Scientist: The target is a DUF6916 domain-containing protein from an unclassified Brevundimonas: MSVESPPMLLQAYHFTPFAGRQWLVDTQPKAITIQLDEVENLRGGMPGGRDPFVLIFSTPWDTLLVEGHYLMRPGQDAEAVSIHLIPTQTAPGPRRKYHAVFN

The starting antibody Fv, with heavy (HC) and light (LC) chains each numbered sequentially, is: VH: QVQLVESGGGVVQPGRSLRLSCAASGFTFSNSEMHWVRQTTGKGLEWVAIITLKDGNKYYADSVKGRLTISRDNSKNTLYLQMNSLRVEDTALYYCARSELIGDYFLTGMDIWGQGTMVTVSS VL: DIQMTQSPSTLSASVGDRVTITCRASQSIGDSLAWYQQKPGKAPNLLIYKADNLYSGVPSRFSGSGSGTEFTLTISSLQPDDFATYYCQQEYDELTFGQGTRVEIK

The predicted pose of the binder on its target:
Amino acid sequence: MSVESPPMLLQAYHFTPFAGRQWLVDTQPKAITIQLDEVENLRGGMPGGRDPFVLIFSTPWDTLLVEGHYLMRPGQDAEAVSIHLIPTQTAPGPRRKYHAVFN
Amino acid sequence: QVQLVESGGGVVQPGRSLRLSCAASGFTFSNSEMHWVRQTTGKGLEWVAIITLKDGNKYYADSVKGRLTISRDNSKNTLYLQMNSLRVEDTALYYCARSELIGDYFLTGMDIWGQGTMVTVSS
Amino acid sequence: DIQMTQSPSTLSASVGDRVTITCRASQSIGDSLAWYQQKPGKAPNLLIYKADNLYSGVPSRFSGSGSGTEFTLTISSLQPDDFATYYCQQEYDELTFGQGTRVEIK
């Protein structure tokens, strides 16, 4: 199996065990810690397709990730997942927020 | 040189409004995150508000939420704090401050501060 | 919210002394901590960011250490210019300051 072959069709339940936990972002020169705050299920979706969901991540105020695709892992020894993070203008909160949308 | 200068402070009665300004020079204002921080006489520092770099998000301390509004005008290199429904406990020296991105992912603390502008709320 | 507690509140010291100031967070903040110096009538000056990174132009006698909930600012040999109030600030969430530590001449 190729390292560049993503898991076929990620689902919300692949992430719900990690809600409230820290993830690592494979950045250079060293990894950044980010928190998975919430897995939000959305309504809609195509018959036979993936039920849509949003991952909500956060970083400390002294850490800023720009929009992009990041290799992220729920622990040092876990396989990385490519996630598209989009900084968001969310409701006021105590940390910087990012959304990853899975349609 | 890099400089921040606050203005617009004064003495006002409770329930009134003031608008503070912070003029920036010597750096690329649009590439900085900006803060308001206040300090009471003989007391510590209290962070008030931030306007962020990328998405322009605004976040406020609970004590001022709904009454104070941070904004910026990048064409004038000016940061603002609109202060409405002022209370006696808002009496403080108000600073504007800058945070700068270092490398790709980290911001400094507040590395440049103005001299402050005094706001006194009393009847 | 995250509370920042500094100790001591006031410290008397002589030129040449090694000075240590402690800052404790009510929960883990990783290394998201900054230190500031403030002299009377002046704005704060940044000393240290990200717990142990010396800000540009700050004398090397200043150093920071710690992570999680306990942090230390150290002045290795106190100079006349260092009599001031020192604040820690967490930058993990809500950007909370400590109440300050005043370093006074003995």
């Amino acid at each position: 199996m190729s390292v560049e072959s993503p898991p076929m069709l990620l689902q919300a339940y692949h992430f719900t065990p990690f809600a409230g936990r820290q993830w690592l972002v494979d950045t250079q020169p060293k990894a950044i810690t980010i928190q998975l705050d919430e897995v939000e299920n959305l309504r809609g979706g195509m018959p036979g397709g993936r039920d849509p969901f949003v991952l909500i991540f956060s970083t400390p105020w002294d850490t800023l990730l720009v929009e992009g695709h990041y290799l992220m892992r729920p622990g040092q020894d876990a396989e990385a997942v490519s996630i598209h993070l989009i900084p968001t203008q969310t409701a006021p909160g105590p940390r910087r927020k990012y959304h990853a949308v899975f349609n | 040189q890099v400089q921040l200068v606050e203005s617009g402070g004064g003495v006002v009665q409770p329930g009134r409004s003031l608008r503070l300004s912070c003029a920036a020079s010597g750096f690329t204002f649009s590439n900085s995150e900006m803060h308001w921080v206040r300090q009471t006489t003989g007391k510590g520092l209290e962070w008030v508000a931030i306007i962020t770099l990328k998405d322009g998000n605004k976040y406020y301390a609970d004590s001022v939420k709904g009454r104070l509004t941070i904004s910026r005008d990048n064409s004038k290199n000016t940061l603002y704090l609109q202060m409405n429904s002022l209370r006696v406990e808002d009496t403080a020296l108000y600073y504007c401050a800058r945070s700068e991105l270092i490398g790709d992912y980290f911001l400094t603390g507040m590395d440049i501060w103005g001299q402050g502008t005094m706001v006194t709320v009393s009847s | 919210d995250i509370q920042m507690t500094q100790s001591p509140s006031t410290l008397s010291a002589s030129v040449g002394d090694r000075v240590t100031i402690t800052c404790r967070a009510s929960q883990s903040i990783g290394d998201s901590l900054a230190w500031y110096q403030q002299k009377p009538g002046k704005a704060p000056n940044l000393l240290i960011y990200k717990a142990d990174n010396l800000y540009s132009g700050v004398p090397s006698r200043f150093s920071g250490s710690g992570s999680g909930t306990e942090f230390t600012l150290t002045i290795s040999s106190l100079q006349p210019d260092d009599f001031a109030t020192y604040y820690c600030q967490q930058e993990y969430d809500e950007l909370t300051f400590g109440q300050g530590t005043r370093v006074e001449i003995k």

Colleague: All structures and outcomes here come from prediction rather than measurement.

Scientist: What is the expected affinity change for HC Asn57Glu, in CDR-H2?

Colleague: A decrease. Both side chains rest against target Gln89, but hydrogen bonding moves from the backbone of target Thr88 to that of Gln89 and Thr90. That exchange doesn't obviously explain the loss.

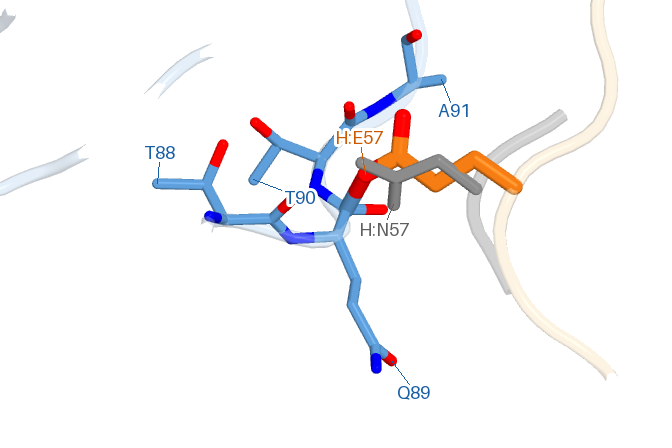
HC Asn57Glu beside target Thr88 to Ala91, with the old side chain gray, the new one orange and target residues blue. Only one of the repeated predictions is pictured each time, with dashes for its possible hydrogen bonds; the text goes by what most predictions agree on, which may be fewer bonds.

Scientist: Does HC Phe106His in CDR-H3, with LC Glu91His in CDR-L3, enhance predicted affinity over the incumbent, still our starting design?

Colleague: No, it diminishes it. LC His91 keeps its backbone hydrogen bonds and removes a negative charge near target Asp62, but HC His106 only grazes target Thr63, where phenylalanine packed. Either edit could be responsible.

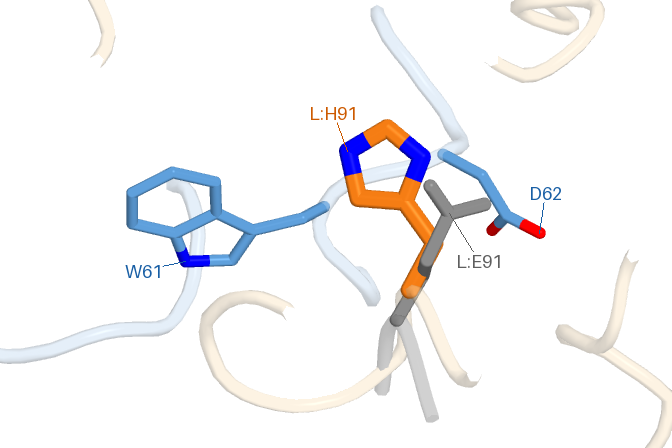
LC Glu91His beside target Trp61 and Asp62.

Scientist: Is the effect of HC Asn57Glu with LC Asp93Ala, in CDR-L3, positive, negative or null?

Colleague: Positive, as predicted, so this becomes the incumbent. HC Glu57 bonds to the backbone of target Thr88 and Gln89, while LC Ala93 retains aspartate's contact with target Pro94. Since HC Asn57Glu alone loses, alanine seems to make the difference here, perhaps by suiting proline's nonpolar ring.

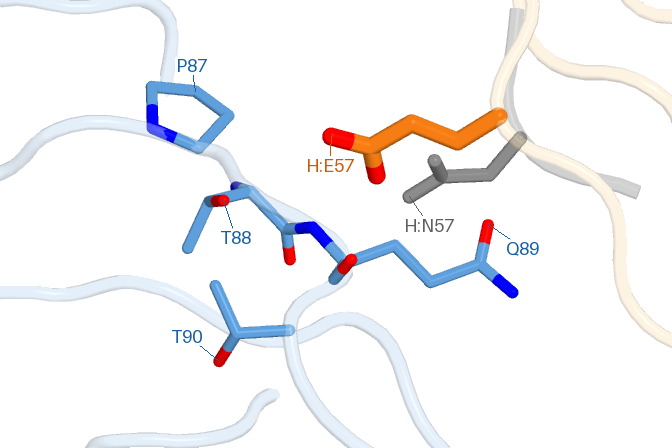
HC Asn57Glu beside target Pro87 to Thr90.

Scientist: Do HC Leu107Trp in CDR-H3 and LC Tyr92Leu and Ala93Gly in CDR-L3 make a weaker binder?

Colleague: Yes, far weaker in the prediction, with no reliable pose. In the incumbent, HC Leu107 bonds backbone to backbone with target Asp62, LC Tyr92 contacts target Pro60 and Arg95, and LC Ala93 meets target Pro94. The damage can't be assigned to one edit.

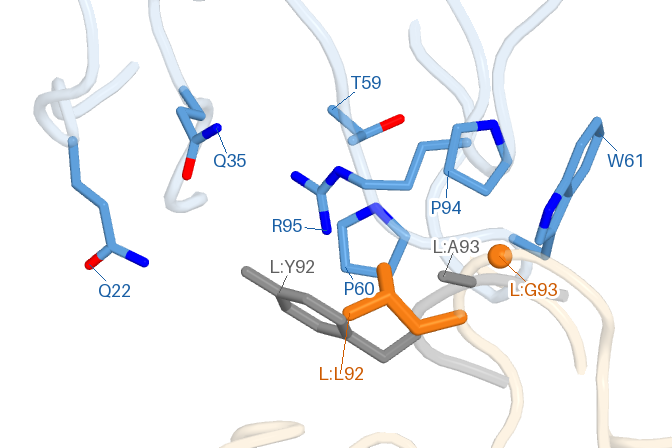
LC Tyr92Leu and Ala93Gly, laid onto the incumbent's pose, near target Pro60, Pro94 and Arg95.

Scientist: Does HC Leu53Ile in CDR-H2, with LC Ser32Thr in CDR-L1, reduce binding?

Colleague: Yes, it reduces predicted binding. Either residue at HC 53 just brushes target Leu64. LC Thr32 lies against target Pro60 and Asp62 but lacks serine's hydrogen bond to Asp62, which may be the cost.

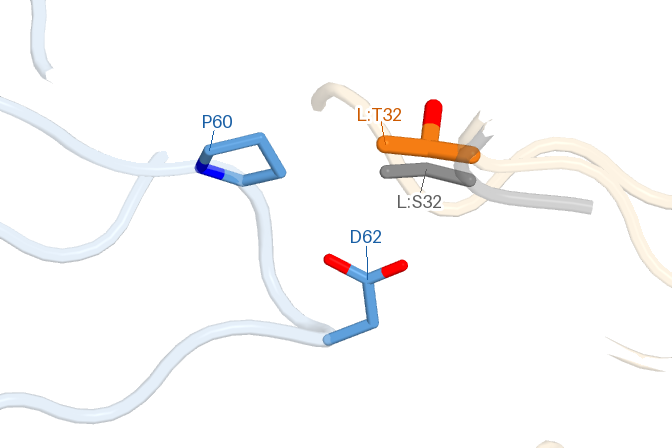
LC Ser32Thr beside target Pro60 and Asp62.

Scientist: Is LC Glu94Pro, in CDR-L3, worth pursuing?

Colleague: No, this mutant is predicted to bind far worse. Proline keeps the contact with target Pro94 and adds Trp61, but LC Leu95 leaves that tryptophan and HC Glu57 loses its bond to target Gln89. Those indirect losses may outweigh the gains.

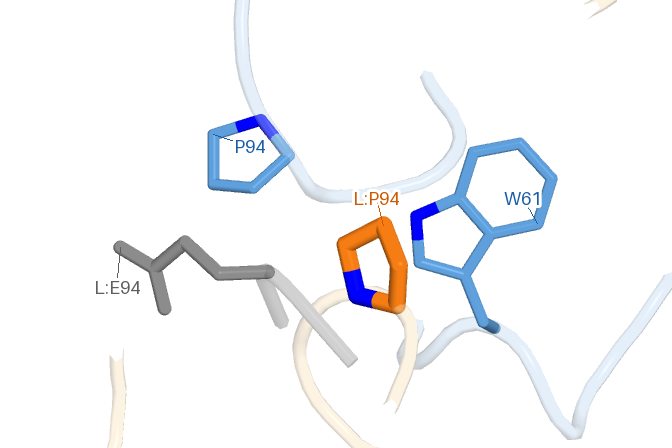
LC Glu94Pro beside target Trp61 and Pro94.

Scientist: What affinity change is expected for HC Ser99Arg and Phe106Ile, in CDR-H3, together with LC Glu94Pro?

Colleague: An increase, and all three carry forward. HC Arg99 reaches the backbone of target Asp62, where serine had no lasting contact. HC 106 trades packing against target Thr63 for a backbone bond with Leu64, and LC 94 moves from target Pro94 to Trp61. The pose shifts, bringing more of CDR-H3 onto target Thr27, Pro29 and Val66. The proline loses alone, so context evidently matters.

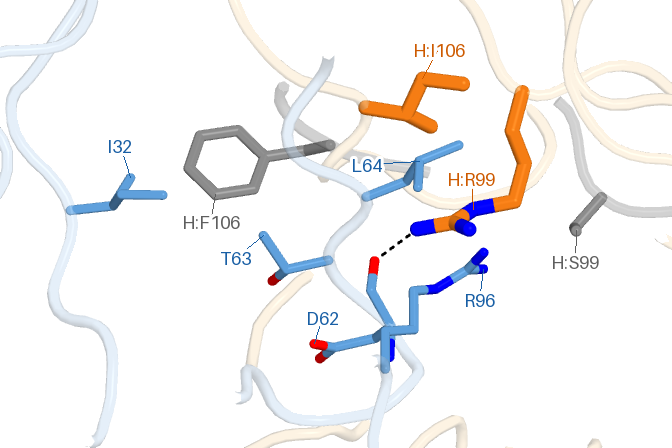
HC Phe106Ile and Ser99Arg near target Asp62, Thr63, Leu64 and Arg96.

Scientist: Does HC Tyr105Asp in CDR-H3, with LC Lys50Asn in CDR-L2, improve on the new incumbent?

Colleague: No, predicted affinity drops sharply, and no dependable pose emerges. The edits remove a ring spanning target Thr27, Gln28, Pro29, Ile32 and Leu65, plus a salt bridge to target Asp62. Either loss could matter.

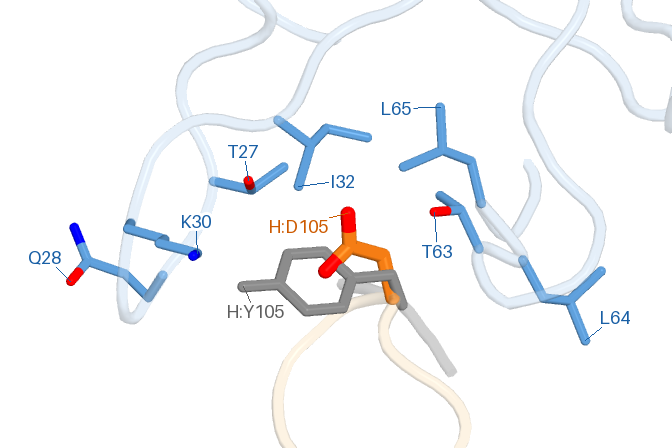
HC Tyr105Asp near target Thr27, Ile32 and Leu65.

Scientist: Is the effect of HC Leu107Asp positive, negative or null?

Colleague: Positive in the prediction, making it the incumbent. Leucine lay against target Thr63, whereas aspartate hardly reaches Asp62 or Thr63. LC Lys50 gains a hydrogen bond to target Thr63, so the benefit may be indirect.

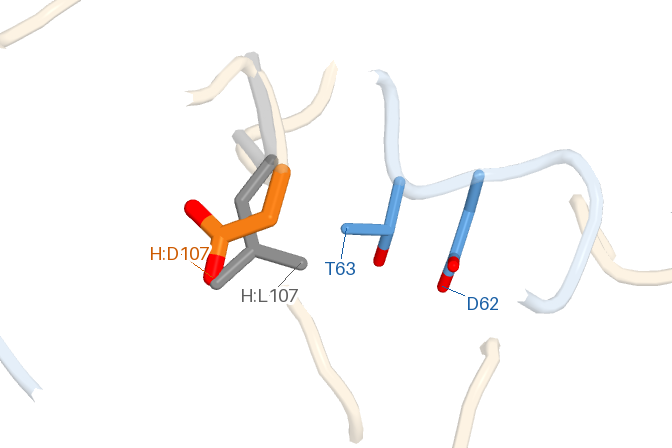
HC Leu107Asp beside target Asp62 and Thr63.

Scientist: Do HC Ile106Tyr and LC Glu91Tyr weaken the binder?

Colleague: Yes, greatly, by a prediction that leaves its placement uncertain. The replaced residues make backbone bonds with target Leu64 and Asp62, respectively. Two bulky rings may obstruct that close approach.

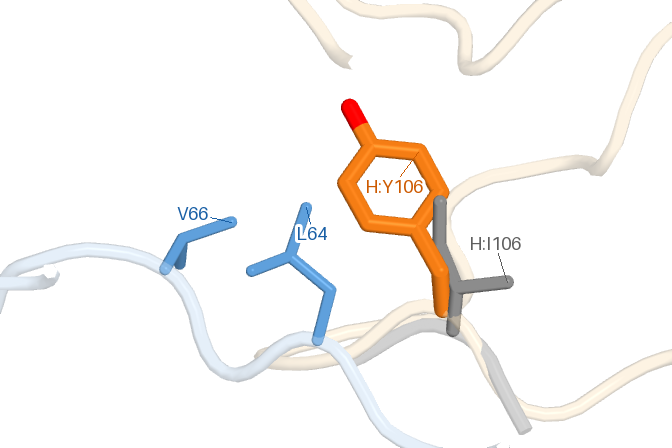
HC Ile106Tyr near target Leu64 and Val66.

Scientist: Do HC Arg99Phe, HC Asp107His and LC Ser32Asn reduce binding?

Colleague: Yes, modelled binding falls steeply. HC Phe99 and LC Asn32 still touch target Asp62 but lose their predecessors' hydrogen bonds to it, though HC His107 gains a backbone bond there. CDR-H3 also gives up contacts with target Thr27, Pro29 and Val66.

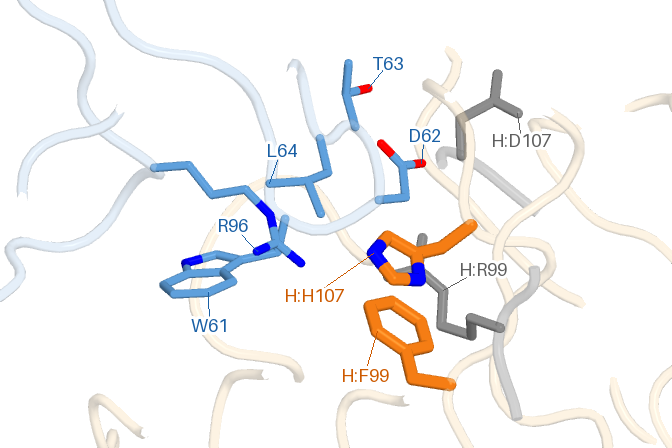
HC Arg99Phe and Asp107His near target Trp61, Asp62 and Thr63.

Scientist: Is HC Tyr59Phe in CDR-H2, with HC Tyr105Arg, worth pursuing?

Colleague: No, it is expected to bind much worse. HC Phe59 stays on target Trp61 and adds Pro92. HC Arg105 still reaches target Ile32 and Leu65 and bonds to Thr27, but abandons Gln28 and Pro29. A flexible, charged chain may cover this patch less well than a ring.

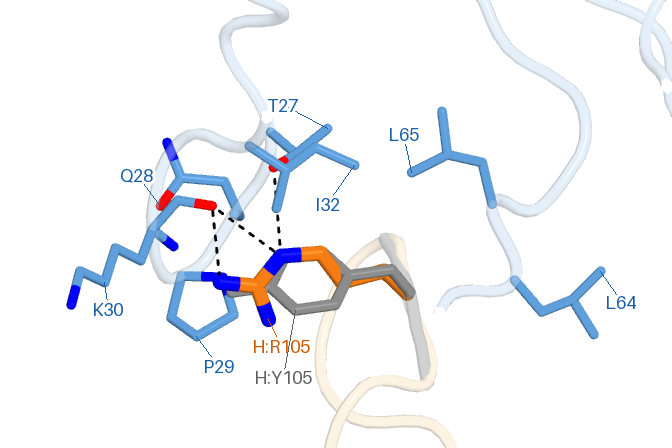
HC Tyr105Arg near target Thr27 to Lys30, Ile32 and Leu65.

Scientist: What is the expected change for HC Arg99Ser and Asp104Asn, in CDR-H3, plus LC Ala93Glu?

Colleague: A large decrease. HC Ser99 lets go of target Asp62, and HC Asn104 keeps target Val66 and Tyr70 but loses Thr27 and Gln28. LC 93 still meets target Pro94, so the visible losses lie mainly in CDR-H3.

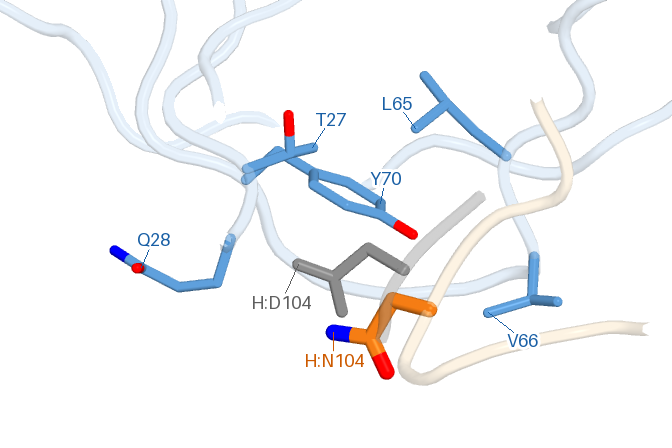
HC Asp104Asn near target Thr27, Gln28, Val66 and Tyr70.

Scientist: Does HC Gly56Gln in CDR-H2, with LC Ser32Tyr, enhance affinity?

Colleague: No, computed affinity is greatly diminished. HC 56 goes from no stable contact to skimming target Gln89. LC Tyr32 presses against target Pro60 and Asp62 without serine's hydrogen bond, and LC Lys50 loses its bonds to target Asp62 and Thr63. The ring plausibly crowds this polar cluster.

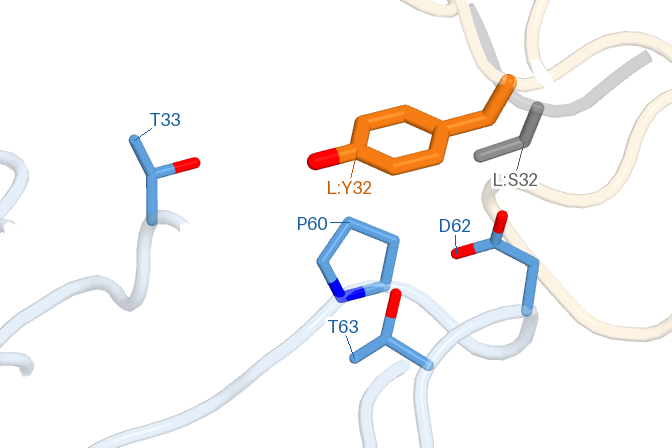
LC Ser32Tyr near target Pro60, Asp62 and Thr63.

Scientist: Is the effect of HC Ile50Asp in CDR-H2, with HC Tyr59Phe and Tyr105Phe, positive, negative or null?

Colleague: Strongly negative, as modelled. The pose shifts, HC Phe59 leaves target Trp61, and neither HC Asp50 nor Phe105 holds a stable contact. Putting a charge where isoleucine grazed target Trp61 may contribute, so the missing hydroxyls can't be singled out.

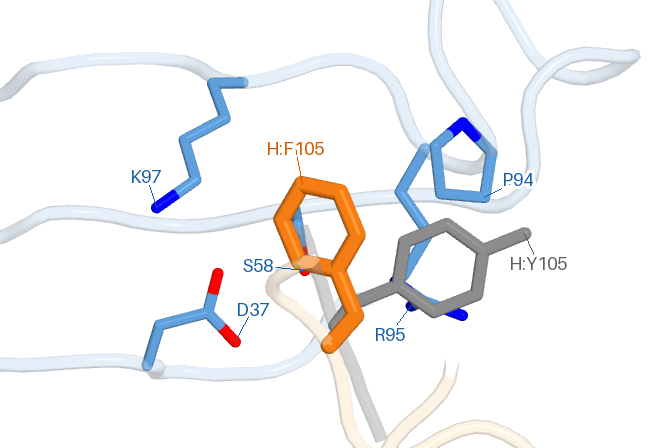
HC Tyr105Phe, with the old binder laid onto the new pose, near target Asp37, Ser58 and Arg95.

Scientist: Do LC Glu91Leu and Ala93Asp make a weaker binder?

Colleague: No, predicted binding is about unchanged, and the incumbent stays. LC Leu91 keeps the backbone bond to target Asp62 without the nearby like charge, and LC Asp93 still meets target Pro94. The edits may be neutral or may cancel.

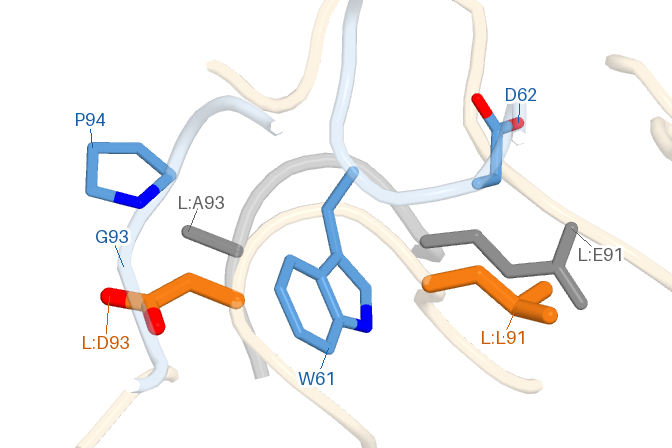
LC Glu91Leu and Ala93Asp near target Trp61, Asp62 and Pro94.

Scientist: Does HC Ile106Phe, restoring the starting residue, reduce binding?

Colleague: Yes, the predicted reduction is large. Phenylalanine preserves the packing and backbone bond with target Leu64, but neighboring HC Tyr105 loses its bond to the backbone of target Lys30. The ring may disturb the loop in this pose, though the contacts hardly explain so large a drop.

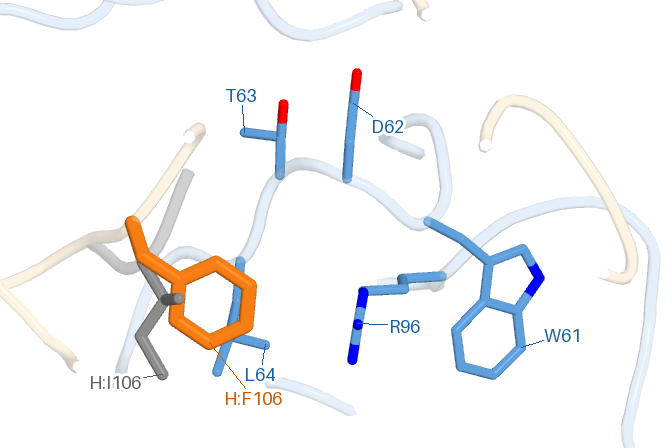
HC Ile106Phe near target Trp61 to Leu64.

Scientist: Is HC Asp104Tyr worth pursuing?

Colleague: No, it is predicted to bind far worse. Tyrosine retains target Val66 and Tyr70 but loses Thr27 and Gln28, as asparagine did, while HC Ile102 and Tyr105 leave target Pro29. Aspartate seems to secure the loop across both target segments.

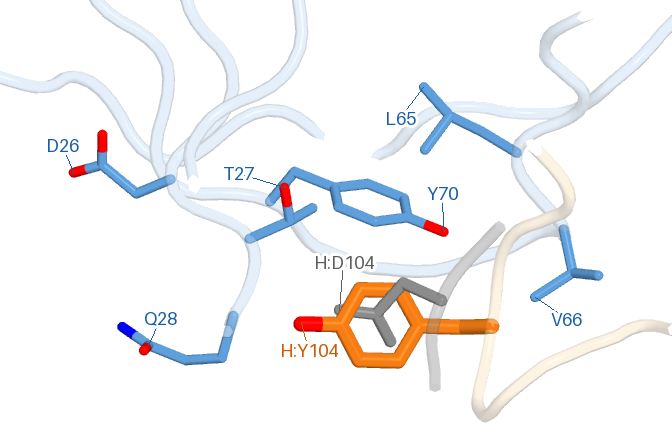
HC Asp104Tyr near target Thr27, Gln28, Val66 and Tyr70.

Scientist: Which design is best overall?

Colleague: The one carrying HC Asn57Glu, Ser99Arg, Phe106Ile and Leu107Asp, with LC Asp93Ala and Glu94Pro. It has a confidently modelled interface and is predicted to bind far better than the start: VH: QVQLVESGGGVVQPGRSLRLSCAASGFTFSNSEMHWVRQTTGKGLEWVAIITLKDGEKYYADSVKGRLTISRDNSKNTLYLQMNSLRVEDTALYYCARRELIGDYIDTGMDIWGQGTMVTVSS VL: DIQMTQSPSTLSASVGDRVTITCRASQSIGDSLAWYQQKPGKAPNLLIYKADNLYSGVPSRFSGSGSGTEFTLTISSLQPDDFATYYCQQEYAPLTFGQGTRVEIK

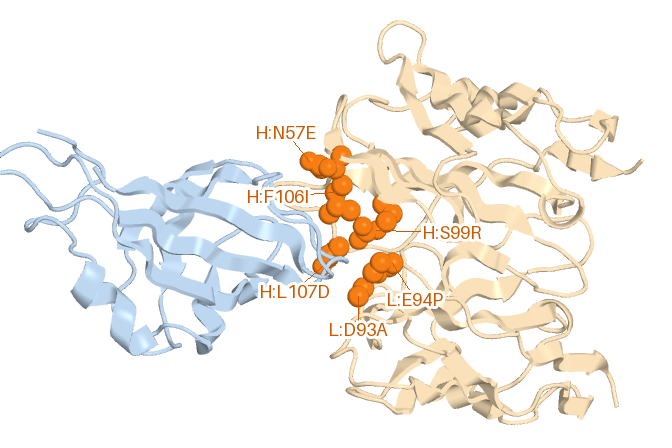
The final complex, with the target pale blue, the binder pale orange and side chains differing from the start as orange spheres.

Scientist: What does this target want from a binder?

Colleague: The predictions favor a CDR-H3 that bridges target Thr27 to Ile32 and Leu64 to Val66 through packing and backbone hydrogen bonds. Single edits support a short, acidic Asp at HC 104, aliphatic Ile at HC 106, and Asp over Leu at HC 107. Combined edits suggest keeping the broad ring of HC Tyr105 and the long hydrogen-bond donor HC Arg99.

Around target Asp62, they favor small, polar LC Ser32 and positive LC Lys50. HC Tyr59 against target Trp61, LC Ala93 against target Pro94, and the unedited salt bridge from HC Glu33 to target Arg96 extend the interface.

In this pose, they disfavor aromatics at HC 104 and 106, and every mutant enlarging LC 32 loses, although always alongside other edits. They also favor judging edits in context, since two that lose alone belong to the best design.